A binder for the chi subunit of DNA polymerase III from Dethiosulfatarculus sandiegensis faces a chemically mixed site, where exposed aromatic and aliphatic side chains lie beside glutamates and open loop backbone. Covering the nonpolar groups also risks depriving their polar neighbours of water. Every structure described here, and every gain, loss or lack of change in affinity, is estimated by computation rather than measured.

Target sequence: MFVMDAVRHEFVNLAKVGLAPEKACARLAASLQAGGERVLILCADETQAREMDRLLWEFDPVSFVPHGLMTEEGAEQEPVLICFGEASNRNQAEILISLYIPELPFTGGFKHVIQFVPAEDGPELKKARDRYRELKNSGMQLMHTTHLN

Starting 66-residue minibinder: MTAEELEKKIEEEFGPGLLRYARKRVDYDAKVKYGEGKELSEEEKRKVYASAYEIIKRHIEKKKKQ

The predicted pose of the binder on its target:
Amino acid sequence: MFVMDAVRHEFVNLAKVGLAPEKACARLAASLQAGGERVLILCADETQAREMDRLLWEFDPVSFVPHGLMTEEGAEQEPVLICFGEASNRNQAEILISLYIPELPFTGGFKHVIQFVPAEDGPELKKARDRYRELKNSGMQLMHTTHLN
Amino acid sequence: MTAEELEKKIEEEFGPGLLRYARKRVDYDAKVKYGEGKELSEEEKRKVYASAYEIIKRHIEKKKKQ
């Protein structure tokens, strides 16, 4: 039996949440992993990926978030995998957290896609708004997030 | 307790998966402090494993109370 699941797209409003995107991502990944979810984090470049790695090790001294970088052995086993460069769901994640607006076809492999609306004006804000409009016009499930617990 | 004894305790109480991440933290701290391909001393490893044990234990206990 073949089942087509609708992808839920969540837009996290960074201005209202009041966090830098990397910190919001770390908090979300930690919470999702603690709930048993498998997460892929897409970073725009290696510098951002290494900041995500540092944050997951260090942002909460009473937290222990199992994770890895795509460049490490055992990437496929990681419940939270940090990826940069060419996007690939190597850890069979069900949830994507993307620190840039990802190619729409790639998002189809996930149940839940989390993206960010930048606090600052610029091309990334335009991309987020354009993607939101595109998804709304195609009837996708959309979710706004203005607060993180 | 020695680093080796703490490794065994983590594995026995929390499983090999969480021991793997405790070892990754040791490797991470070594890289940050001394650079690529370097290792922590045995006393430094012991401290990291002791801290990891307590953090994991608190996390598990917190979940049970929710």

The binder meets the site with helices 2 and 3. Each design is made from, and compared with, the best one so far, called the parent.

A22G removes a helix 2 methyl group that only grazes target F64. Predicted affinity decreases sharply, and the binder has no reliable placement. So marginal a contact hardly explains this; glycine may instead destabilize the helix.

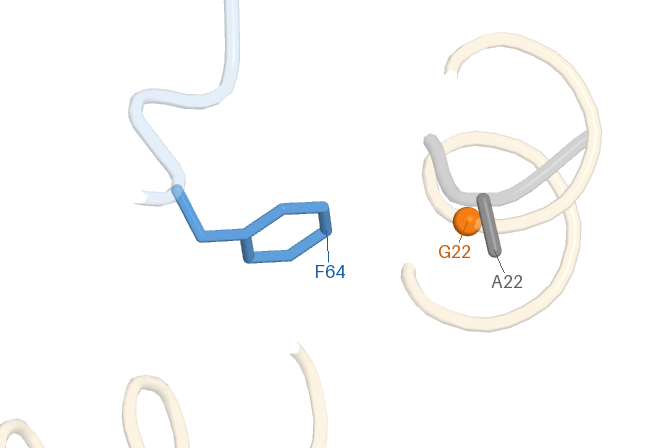
A22G beside target F64, with the old side chain in gray, the new residue in orange and the target in blue. The close-ups each come from a single predicted structure, whose polar contacts are dashed; the text follows the consensus of the predictions, so the two can differ.

L18A shortens a helix 2 leucine that rests against target F64. The modelled interaction gets much stronger, and this design becomes the parent. A18 makes no lasting contact, but binder H59 now meets F64 and binder R20 hydrogen-bonds to target Q77, while binder Y21 loses contact with target H67. Removing bulk may let the helices settle more favorably around F64.

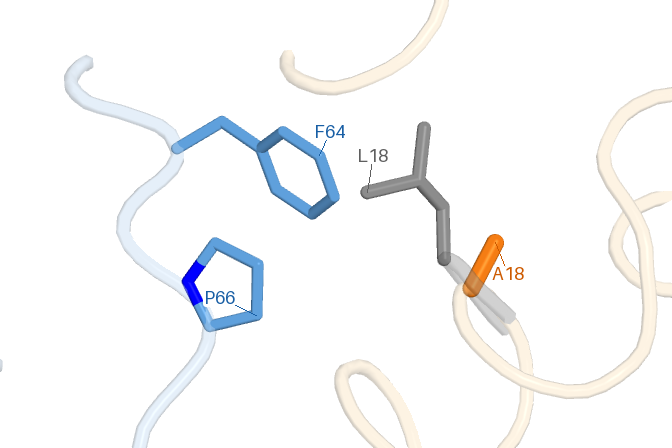
L18A with target F64 and P66.

Y21V replaces a helix 2 ring that, in this parent, lies against target W57, F64, V65 and P66. The replacement is predicted to be strongly deleterious, leaving no well-defined complex. Valine is probably too short to span this nonpolar patch.

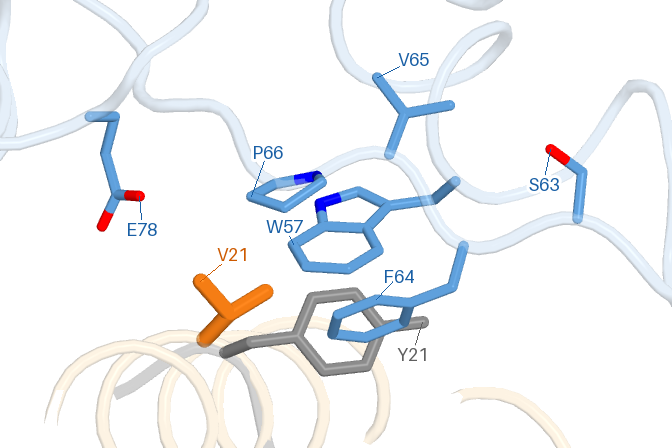
Y21V with target W57, F64, V65 and P66.

R20E reverses the charge of a helix 2 arginine that hydrogen-bonds to target Q77 and forms a salt bridge with E78. Predicted affinity decreases greatly, and the binding mode becomes uncertain. A carboxylate here would likely turn attraction to E78 into repulsion.

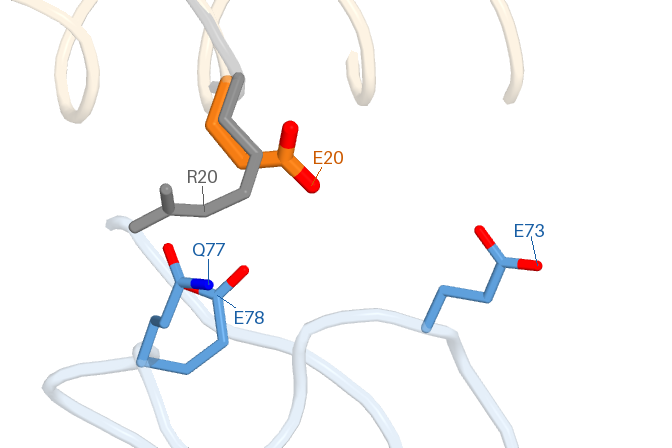
R20E superimposed on the parent's pose, with target E73, Q77 and E78.

R25S exchanges a helix 2 arginine lying against target W57 for a small polar residue. The design is predicted to bind far more weakly and cannot be placed with confidence. Serine presumably lacks the reach with which arginine covers the indole ring.

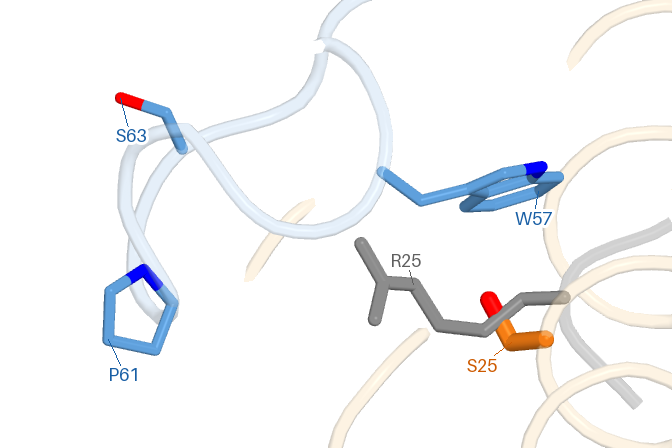
R25S with target W57, P61 and S63.

D29I/H59A alters a helix 2 aspartate with no persistent target contact and a helix 3 histidine touching target F64. Predicted affinity increases, and both replacements are carried forward. I29 stays off the target, A59 still touches F64, and binder R25 gains a hydrogen bond to the backbone of target P61. Both new residues may suit a helix better than the old ones, but their contributions cannot be separated.

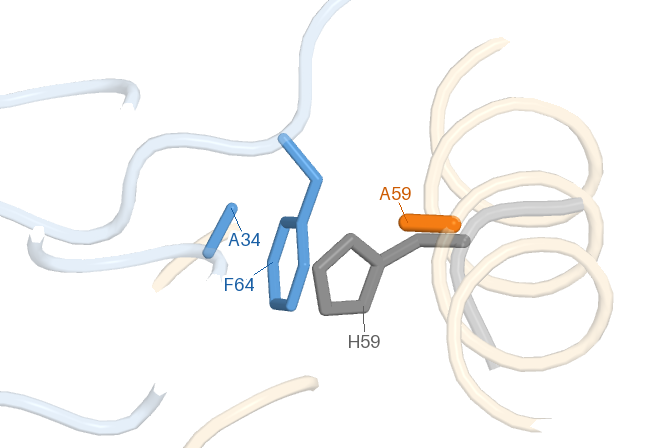
H59A with target A34 and F64.

I55V trims a carbon from a helix 3 side chain that contacts target V62 and F64. The modelled interaction gets much weaker, with no dependable bound arrangement. Isoleucine's extra length may be needed for a close fit to this target loop.

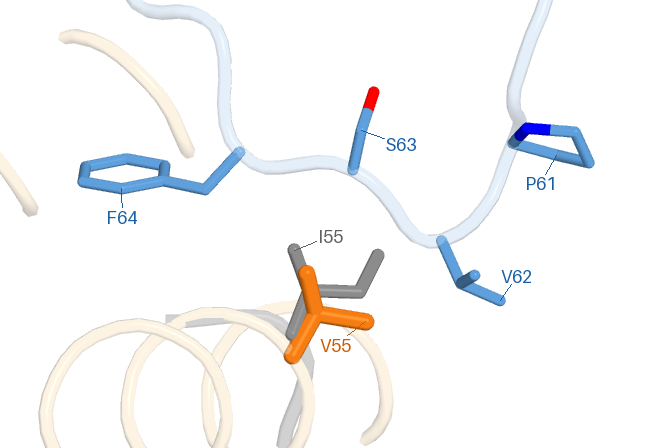
I55V overlaid on the parent's pose, with target P61, V62, S63 and F64.

Y28I replaces a helix 2 tyrosine that lies against target W57 and E58 and hydrogen-bonds to the latter. A large decrease in predicted affinity follows, and the complex is poorly defined. Isoleucine offers neither a flat ring nor a hydrogen-bond donor, and both may matter here.

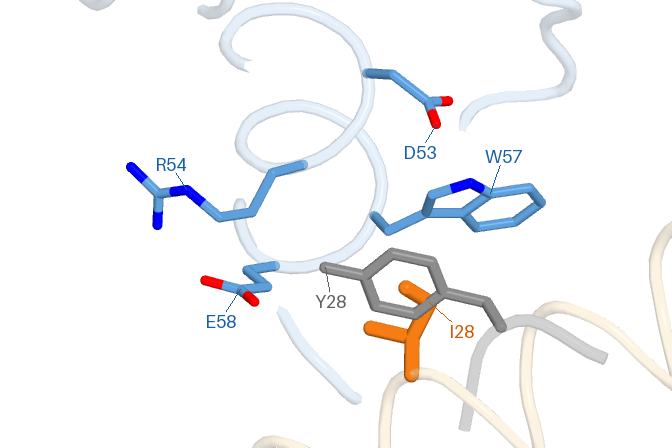
Y28I with target D53, R54, W57 and E58.

Y21W enlarges the binder ring that covers target W57, F64, V65 and P66. The design is predicted to bind more tightly and becomes the parent. W21 keeps W57, F64 and P66 but not V65; binder I55 adds contact with target S63, and binder R25 loses its hydrogen bond to P61. Taken with the valine result, this suggests that the patch favors a broad aromatic surface.

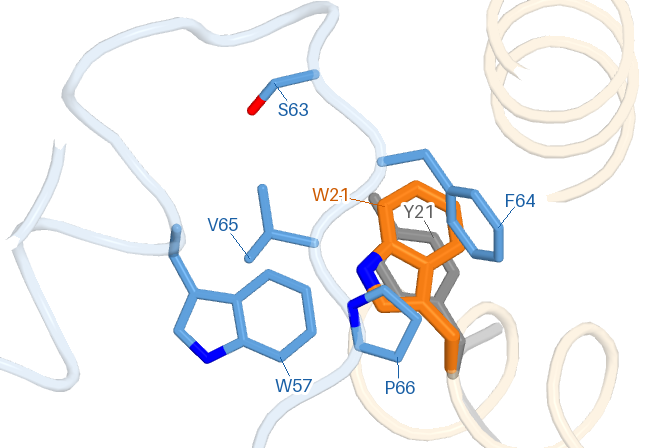
Y21W with target W57, S63, F64, V65 and P66.

Y28W/I56F enlarges both the tyrosine at target W57 and E58 and a helix 3 isoleucine touching target F64. Together the replacements are predicted to be highly deleterious, and no trustworthy pose emerges. Crowding is plausible, although either position could be responsible.

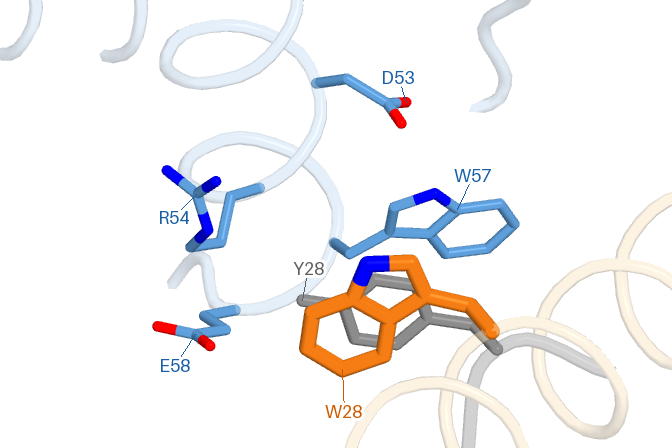
Y28W with target D53, R54, W57 and E58.

Y28H puts a smaller polar ring in place of the tyrosine that contacts target W57 and hydrogen-bonds to E58. Predicted affinity decreases. H28 still touches both residues and keeps the hydrogen bond, so the contacts alone do not explain the loss. The smaller ring may cover W57 less fully.

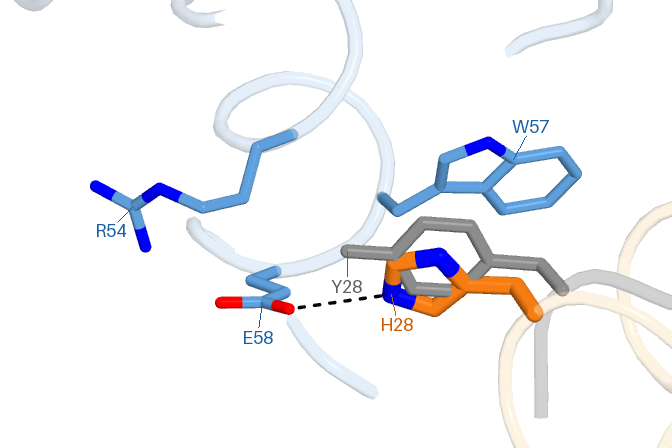
Y28H with target R54, W57 and E58.

Y28K substitutes a flexible cation for the same tyrosine beside target W57 and E58. The modelled interaction gets far weaker, and the binder finds no settled position. Although lysine could in principle pair with E58, charge apparently does not make up for the ring.

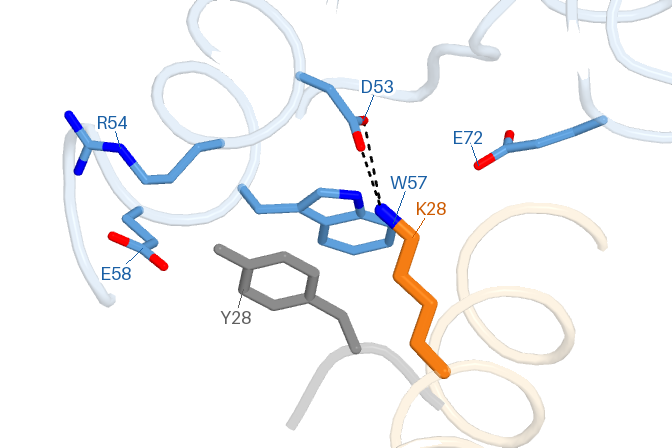
Y28K with target D53, R54, W57, E58 and E72.

R25A/Y28V shrinks two binder side chains that contact target W57, the tyrosine also bonding to E58. This design is predicted to bind much more weakly, with no clear binding mode. Uncovering W57 is a likely cause, consistent with the single replacements at both positions, but the share of each is unknown.

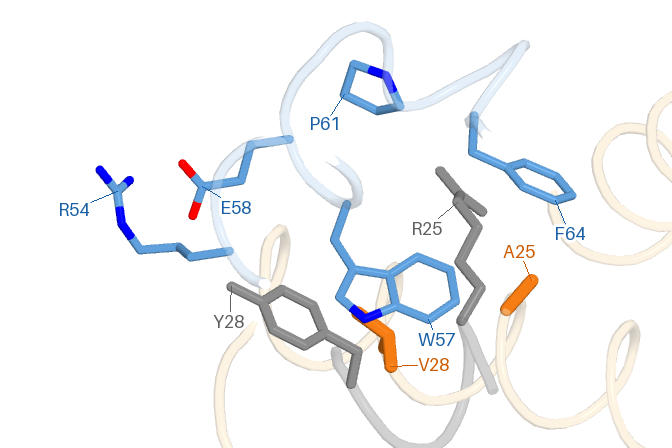
R25A/Y28V with target R54, W57, E58, P61 and F64.

Y28I recurs, now in the parent carrying W21, and again removes the tyrosine from target W57 and E58. Predicted affinity decreases steeply, and the placement is once more unreliable. The larger ring at binder position 21 does not appear to compensate for losing the one at 28.

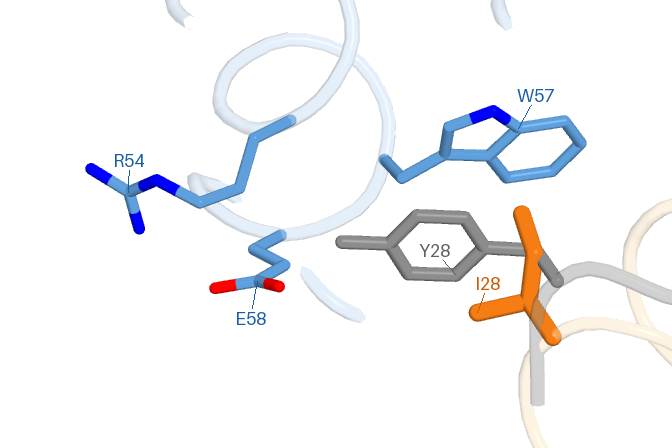
Y28I with target R54, W57 and E58.

R20S removes the charge of the binder arginine that touches target Q77 and pairs with E78. The replacement is predicted to be strongly deleterious. S20 only brushes E78, and binder K24 loses its hydrogen bond to the backbone of target H67, although binder R25 regains its bond to P61. Since neutral serine and acidic glutamate both fare poorly, the long cationic side chain itself seems important.

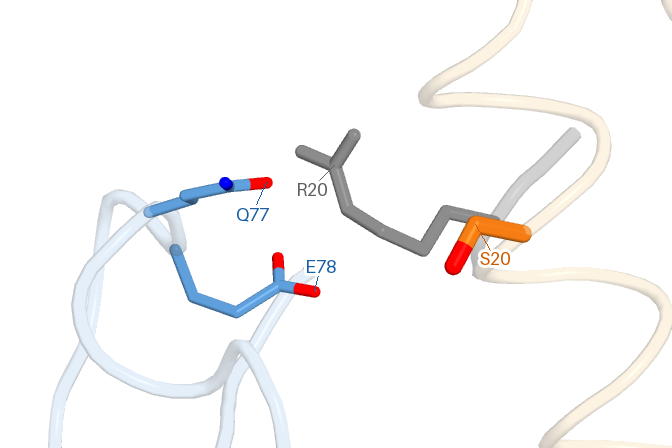
R20S with target Q77 and E78.

K24Y/Y28V changes the tyrosine at target W57 and E58 along with a helix 2 lysine that touches W57, hydrogen-bonds to the H67 backbone and forms salt bridges with target E72 and E78. The modelled interaction gets much weaker, without a credible bound structure. Tyrosine cannot reproduce those salt bridges, but losing the ring at position 28 might alone account for the result.

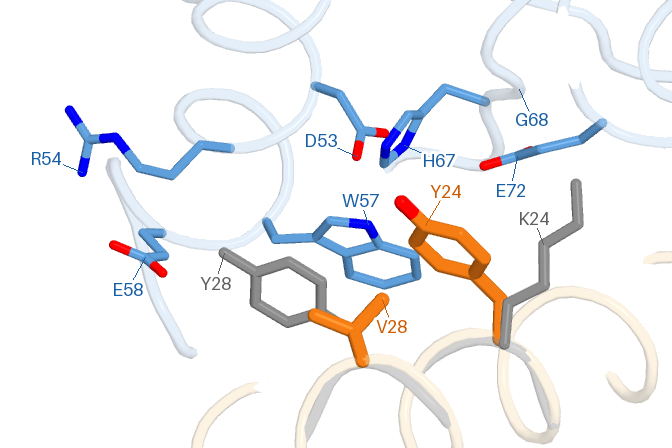
K24Y/Y28V laid over the parent's pose, with target W57, E58, H67, G68 and E72.

R25Y/Y28Q places a ring where binder arginine contacts target W57, and an amide where tyrosine contacts W57 and E58. Predicted affinity decreases greatly, and the interface cannot be modelled with confidence. A ring one helical turn earlier, combined with a flexible donor at 28, seems unable to reproduce the original geometry; neither replacement is tested alone.

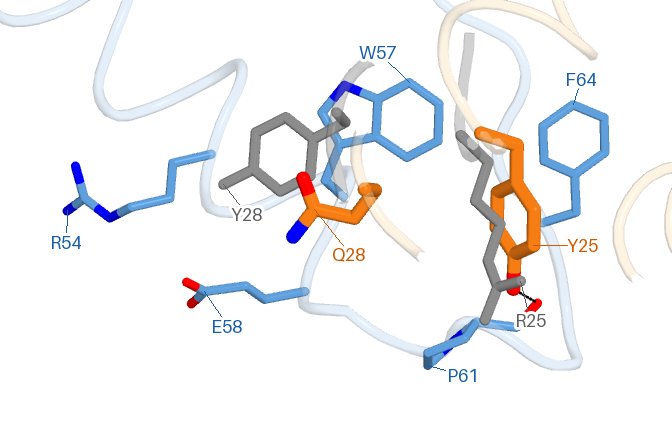
R25Y/Y28Q with target R54, W57, E58, P61 and F64.

K62A truncates a helix 3 lysine that has no sustained contact with the target. The replacement is predicted to be neutral, and the parent is retained. A62 also stays clear of the target, as expected for a position outside the interface.

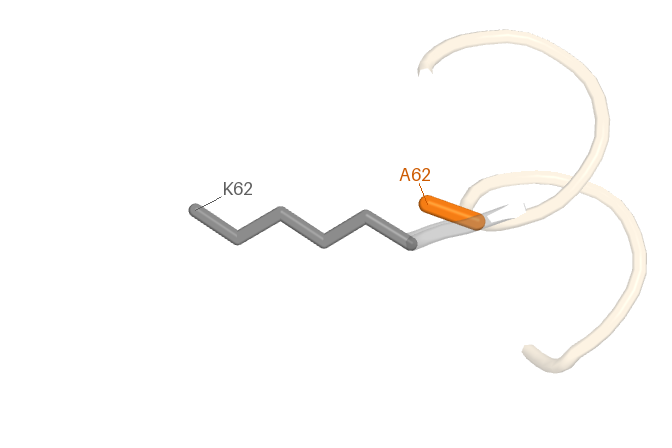
K62A, with no target residue near enough to be drawn.

The best design overall is L18A/Y21W/D29I/H59A. It has a confidently modelled interface and is predicted to bind far more tightly than the starting minibinder.

Its sequence: MTAEELEKKIEEEFGPGALRWARKRVDYIAKVKYGEGKELSEEEKRKVYASAYEIIKRAIEKKKKQ

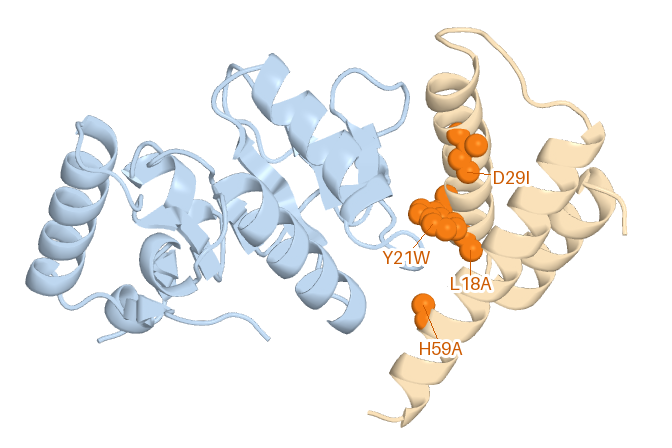
The whole final complex, with the target in pale blue, the binder in pale orange and the side chains that differ from the start as orange spheres.

The predictions favor a binder that covers target W57 and F64 while pairing with the nearby glutamates. On helix 2, this means a large aromatic residue at 21, preferably tryptophan, against target W57, F64 and P66; arginine at 25 along W57; and tyrosine at 28, combining ring contact with a hydrogen bond to E58. Arginine is favored at 20 for target E78. Lysine at 24 links target E72, E78 and the H67 backbone, although its contribution is never isolated.

Around target F64, the predictions favor close nonpolar packing from binder I55 and I56, the latter changed only in combination, and alanine over leucine at 18. Binder I29 and A59 are supported only as a pair, while position 62 tolerates alanine. The changes to avoid, by these estimates, are glycine at 22, loss or reversal of the charge at 20, shorter side chains at 21, 25 or 55, and a smaller ring or, especially, a nonaromatic residue at 28.